# Mutating a minibinder against a 2'-5' RNA ligase

The target is a 2'-5' RNA ligase from Micrococcales.

Target sequence: MRSYAVVALFDPLEINATISRSEWPAHVTLASNFTAASTLDRLLDLVTQAAAAAEPLNVRFGEQALFGPNHDVRVRLVDSEQAVGVHIRLADLLESLPGFAAEEPAYWREVYRPHLTLGPSVTAAEGDRETANSVAVVEILGSDAKVLALLRLRGAR

Starting binder: MFEELKKALKGSDGEELLKAYEKVENFKKEIAEEDPDIPEDSPLVKAFKKAYKEYAKAAIAYYKAQ

Predicted complex (target, then binder):
Amino acid sequence: MRSYAVVALFDPLEINATISRSEWPAHVTLASNFTAASTLDRLLDLVTQAAAAAEPLNVRFGEQALFGPNHDVRVRLVDSEQAVGVHIRLADLLESLPGFAAEEPAYWREVYRPHLTLGPSVTAAEGDRETANSVAVVEILGSDAKVLALLRLRGAR
Amino acid sequence: MFEELKKALKGSDGEELLKAYEKVENFKKEIAEEDPDIPEDSPLVKAFKKAYKEYAKAAIAYYKAQ
């Protein structure tokens, strides 16, 4: 079964680019790793519906935290009501898919905390502000991730 | 993910979470052998959704205990 994620990007990536997960550019995860038994077209339609009214995500970088089952993934929390809104819409739509399973369901819905994963090439200072203008749908391929689609955030009326 | 969970998991809540995760992974394999257009009301999809709900509940319980 194929594994996916949905992320907000500060700098666009190329469709079909395959990037080592350790080399990922700065991003905010909107839907963490999940599996589904869906056609790509149906998956993309649902993600497009979730993002259709979203404005570019204005984020403020907050405090650090440790995530993951071993509490060893260093993250920077972000303040973004828009990211929370997109995440809830994604959850509502994606959970309808046959075979949907979030890998870490304890971080979904009311427990979702927008964040940026820190790393050697990804840093962000507390108090900094950035705007994410696009959303990527990615496939998780072991140690790599492949960009399946890019959606530009337009803004709601 | 399985080996990372084994390293992190502690106590009876951790054992329950690992068992639920394995059950979901086994159902994923069974669904992967089926047509992508498998009906939502099929016995396999219903069994999978039940296993996933159990996993999600166990994960939330484990998270709260941390």

All structures and changes in binding described here were computed, not measured.

1. Ala8→His left predicted binding about the same, and the starting design remained the parent. In the binder's first helix, Ala8 had rested against target Pro69 and Asn70. Histidine hydrogen-bonded to Asn70 but left Pro69, while binder Tyr52 lost touch with target Pro105.

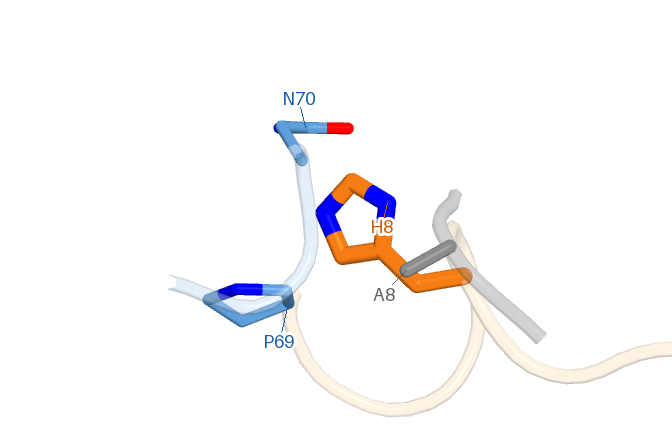
Ala8→His near target Pro69 and Asn70, with the old side chain gray, the new one orange and target residues blue. In every panel, a dashed line is a polar contact in that particular model; the discussion ignores those that don't recur across predictions.

2. Lys7→Arg/Phe48→Ile came out behind in the prediction, with no reliable bound structure. Binder Lys7 had only grazed target Asn70, whereas Phe48, in the third helix, had lain against target Gly99 and Phe100. Losing that broad ring seems the likelier cause, though the mutations were not separated.

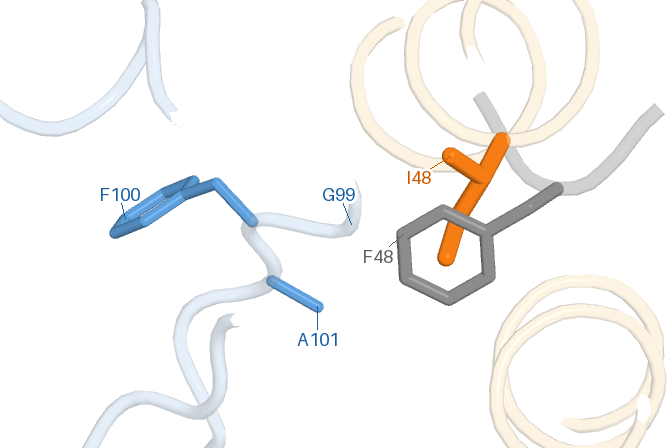
Phe48→Ile beside target Gly99, Phe100 and Ala101.

3. Tyr52→Asn weakened predicted binding, and the binder could not be placed with confidence. The tyrosine had covered target Phe100, Ala101 and Pro105 and hydrogen-bonded to the Ala102 backbone. Asparagine can also form hydrogen bonds, but probably lacked the reach and nonpolar surface for this job.

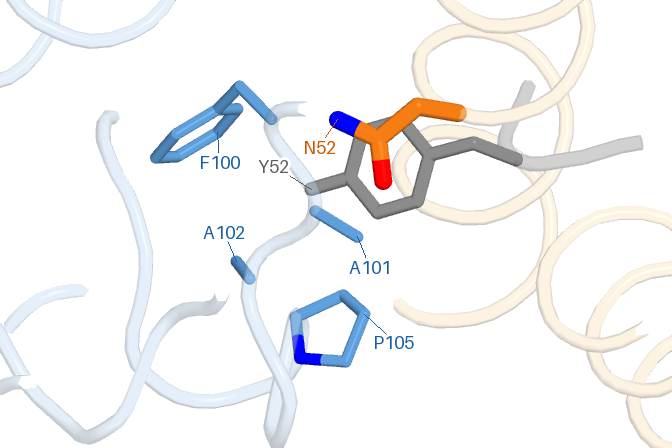
Tyr52→Asn beside target Phe100, Ala101, Ala102 and Pro105.

4. Met1→Ser/Val45→Ala came out far ahead in the prediction and became the parent. Binder Met1 had touched target Glu103, while serine made no lasting contact. Ala45 just brushed target Pro98, where valine had made none. The gains lay in a binder loop: Asp37 met target Ser38 and Thr39, and Ile38 formed a backbone-to-backbone hydrogen bond with target Ala37. Smaller side chains may have let that loop settle closer, but neither mutation can be credited alone.

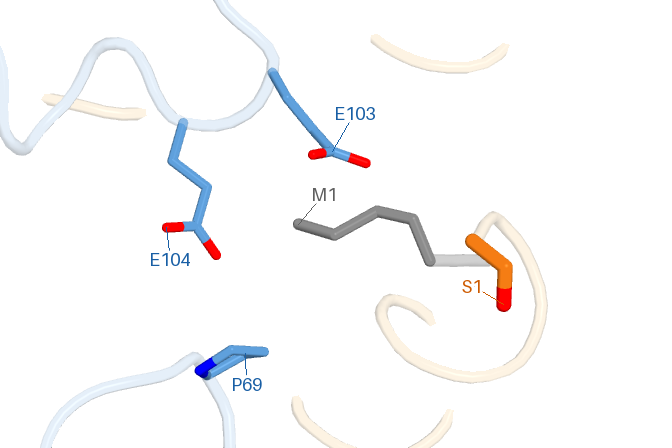
Met1→Ser with target Pro69, Glu103 and Glu104.

5. With Ala59→Val, predicted binding was weaker. In the third helix, alanine had only skimmed target Pro105 and Ala106, and valine pressed against both. The extra contact did not pay, perhaps because space was tight or because valine suits a helix less well.

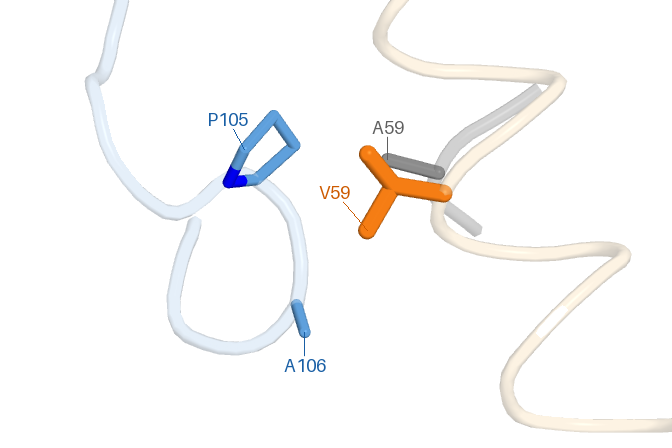
Ala59→Val next to target Pro105 and Ala106.

6. Phe48→Trp/Tyr52→Ile fell far behind the parent in the prediction and gave no dependable complex. Together, the original rings had covered target Gly99 through Ala102, plus Pro105. Tryptophan may have been too bulky, and isoleucine offered neither a flat ring nor a side-chain hydrogen bond.

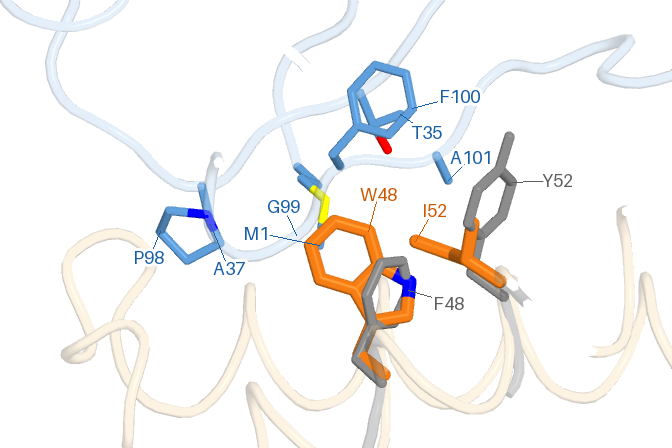
Phe48→Trp/Tyr52→Ile laid onto the parent's pose, near target Pro98, Gly99, Phe100 and Ala101.

7. Ala8→Tyr/Tyr63→Ala finished about level in the prediction and was not kept. Binder position 8 lost its contact with target Pro69, and Ala63 only brushed target Ala106, where the tyrosine had rested. Meanwhile, binder Ala59 settled against target Pro105. The ring at 63 appeared dispensable, at least in this combination.

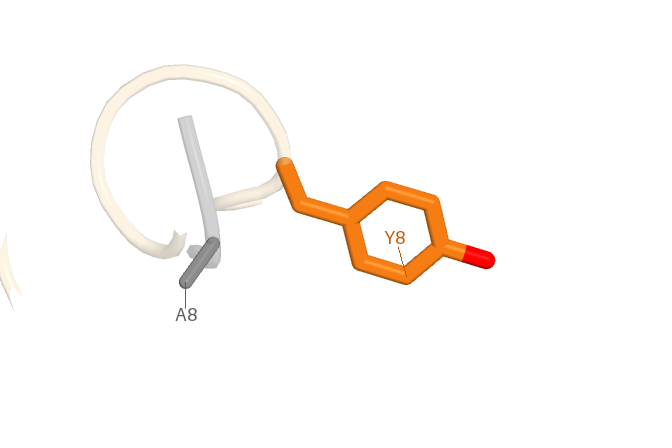
Ala8→Tyr, with the old binder laid onto the new pose and no target residue close enough to draw.

8. Tyr52→Asn, now on the parent from step 4, made predicted binding far weaker. Again no credible bound structure emerged. This parent's tyrosine had lain across target Phe100, Ala101, Ala102 and Pro105 while hydrogen-bonding to the Ala102 backbone. The repeated result marked it as a likely anchor.

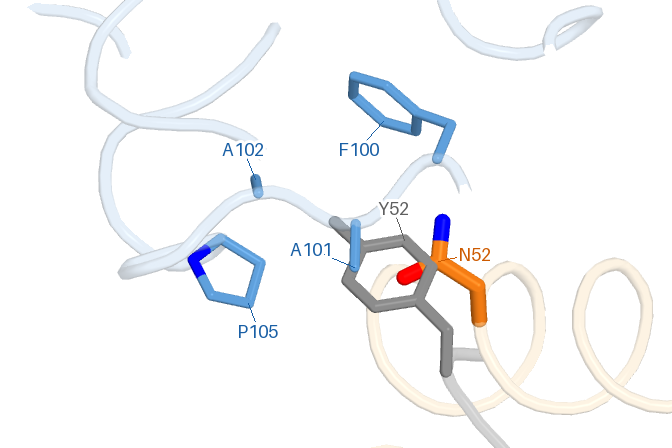
Tyr52→Asn against target Phe100, Ala101, Ala102 and Pro105.

9. The prediction put Lys28→Pro/Lys49→His behind, with the binder in a different pose. Binder Lys28 had leaned on target Met1 and Thr35, and Lys49 had grazed target Glu95 and Ser96. Their replacements made only glancing contact, with target Arg154 and Ala52 respectively. Proline lacks a backbone NH and may have disrupted the second helix.

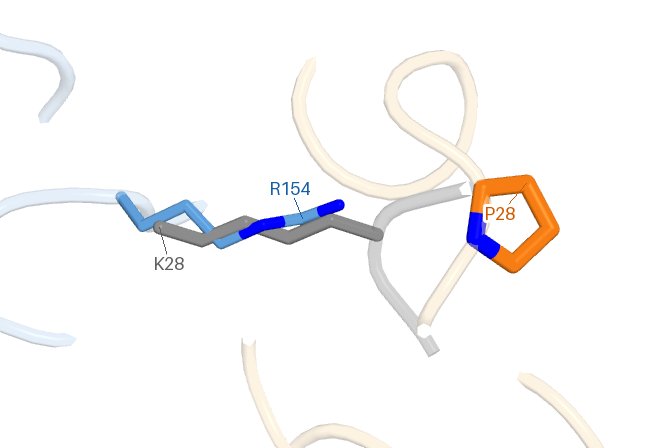
Lys28→Pro near target Arg154, with the old binder laid onto the new pose.

10. Predicted binding was weaker after Ala56→Leu. The alanine had sat against target Pro105, whereas leucine met target Trp108. Binder Lys28 traded target Thr35 for a salt bridge with Glu103, but binder Glu25 also approached that like-charged glutamate. Binder Glu4 picked up target Pro69, and Asp37 lost target Ser38 and Thr39. The larger side chain seems to have shifted the whole fit.

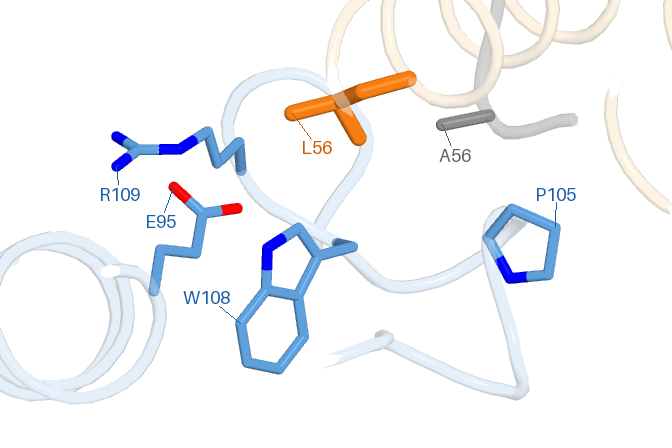
Ala56→Leu among target Glu95, Pro105, Trp108 and Arg109.

11. Leu5→Trp/Pro36→Asp came out ahead in the prediction, and both were carried forward. Neither residue at binder position 5 held a contact with the target. In the loop, Pro36 had only brushed target Ala37 and Ser38. Aspartate nestled against target Met1 and Ala37 and hydrogen-bonded to the Arg2 backbone, though binder Asp37 lost target Ser38. The new bond is a plausible explanation, but an indirect effect of tryptophan remains possible.

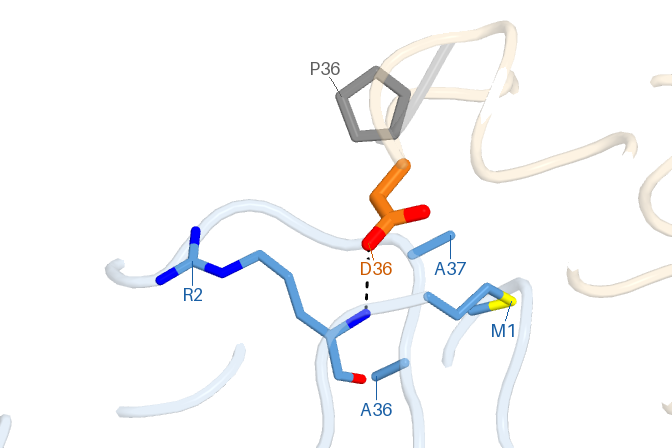
Pro36→Asp beside target Met1, Arg2, Ala36 and Ala37.

12. Asp36→Met/Ala59→Phe left predicted binding far weaker. Methionine gave up the aspartate's hold on target Met1 and Arg2, only skimming Ala37 and Ser38. Phe59 spread over target Glu104, Pro105 and Ala106, and binder Glu40 gained a salt bridge with target Arg42. Those additions apparently could not offset the lost hydrogen bond, crowding at 59, or both.

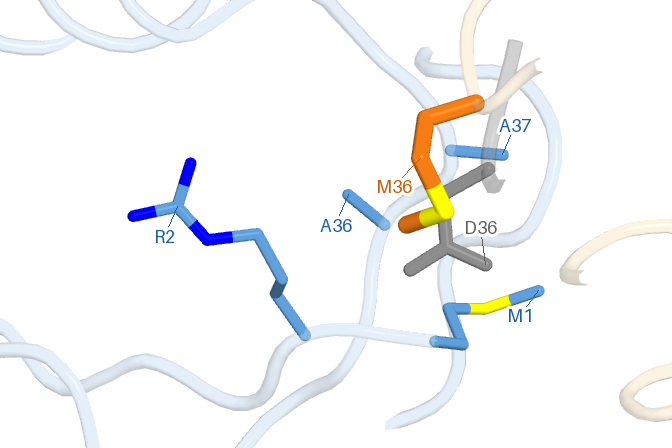
Asp36→Met near target Met1, Arg2, Ala36 and Ala37.

13. Ala56→Gly/Ala59→Arg landed far behind in the prediction, with no trustworthy placement on the target. Both alanines had faced target Pro105, with Ala59 also near Ala106. Glycine removed a methyl group and may have loosened the helix, while arginine put a long, charged chain where even valine had been unfavorable.

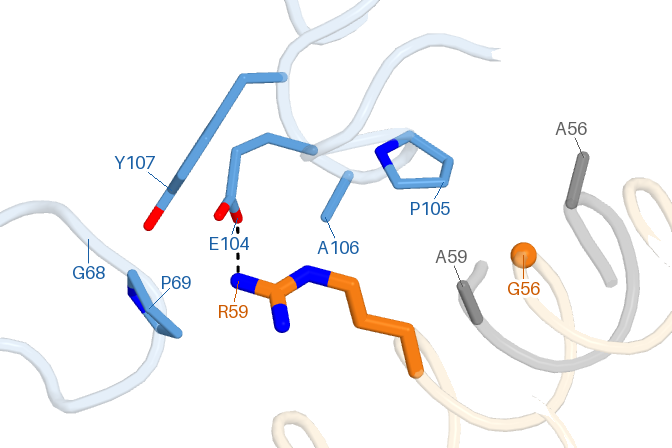
Ala56→Gly/Ala59→Arg with target Glu104, Pro105, Ala106 and Tyr107.

14. For Ala45→Arg/Tyr52→Phe, predicted binding was far weaker and the bound structure uncertain. Phenylalanine kept the ring but lacked the hydroxyl that presumably bonded to the target's Ala102 backbone. Arginine added bulk where Ala45 had just reached target Pro98. Either could have been responsible, so this step did not establish that the hydroxyl was essential.

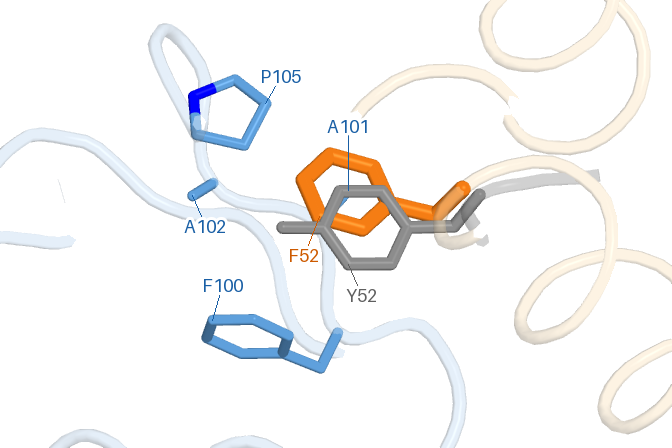
Tyr52→Phe laid onto the parent's pose, beside target Phe100, Ala101, Ala102 and Pro105.

15. Asp37→Glu strengthened predicted binding and gave a new parent. The aspartate had by now only grazed target Ala37. Glutamate reached target Ser38 and Thr39, and neighboring binder Asp36 gained a hydrogen bond to the target's Met1 backbone. With the charge unchanged, the extra length probably made the difference.

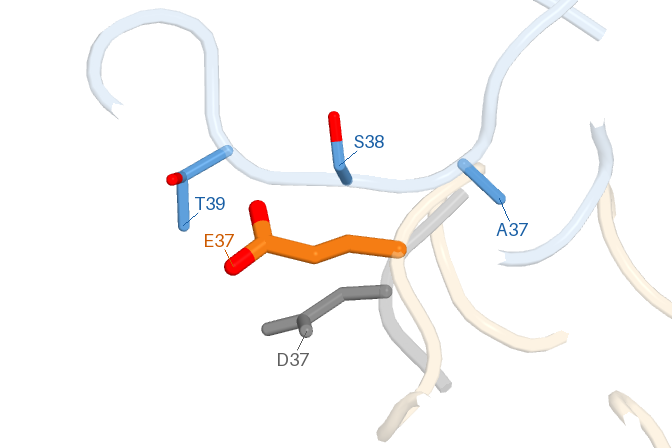
Asp37→Glu next to target Ala37, Ser38 and Thr39.

16. Ala8→His/Ala61→Lys made little difference to predicted binding, so the parent stayed. Neither alanine had been in stable contact with the target. His8 only brushed target Asn70, and Lys61 found no partner, consistent with both lying outside the main interface.

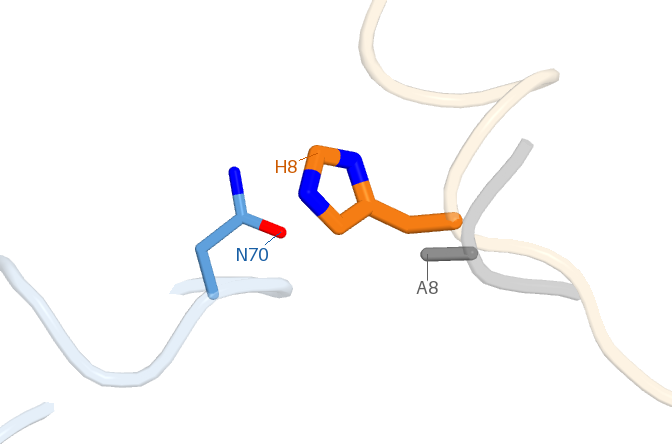
Ala8→His near target Asn70.

The best design was the one from step 15, carrying Met1→Ser/Leu5→Trp/Pro36→Asp/Asp37→Glu/Val45→Ala. It came out far ahead of the start in the prediction, with a confidently modelled interface.

Final binder: SFEEWKKALKGSDGEELLKAYEKVENFKKEIAEEDDEIPEDSPLAKAFKKAYKEYAKAAIAYYKAQ

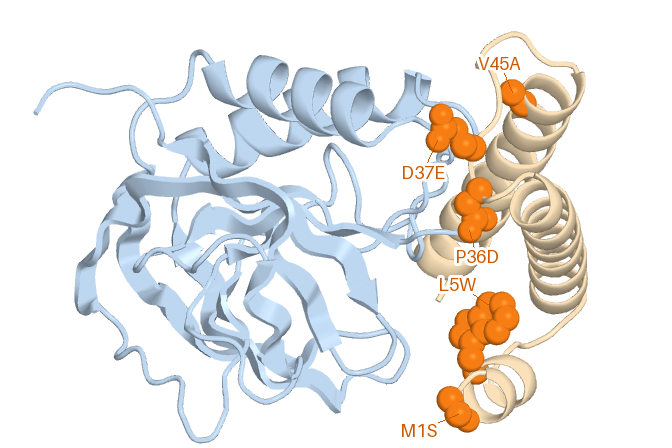
The final complex, with the target pale blue, the binder pale orange and side chains that differ from the start as orange spheres.

Against this target, the predictions favor a helix laid along the loop from Pro98 to Ala106. Binder Phe48 and Tyr52 carry that contact, with Tyr52 also hydrogen-bonding to the backbone, and every variant replacing either came out behind. Binder Tyr55, never mutated, adds a hydrogen bond to the target's Glu103 backbone. Alanine is preferred at binder positions 56 and 59, facing target Pro105, and was part of the favorable pair at 45.

The predictions also favor a binder loop that grips the target's N-terminus and its Ala37 to Thr39 stretch. That means a short hydrogen-bond acceptor such as aspartate at 36, the longer glutamate at 37, and the backbone bond from Ile38, with Lys28 and Ile31 resting on target Met1. Binder positions 8, 61 and 63 appear tolerant. The modelled results argue against replacing the central aromatics, adding bulk at 56 or 59, and, less certainly, putting proline or glycine into the contacting helices.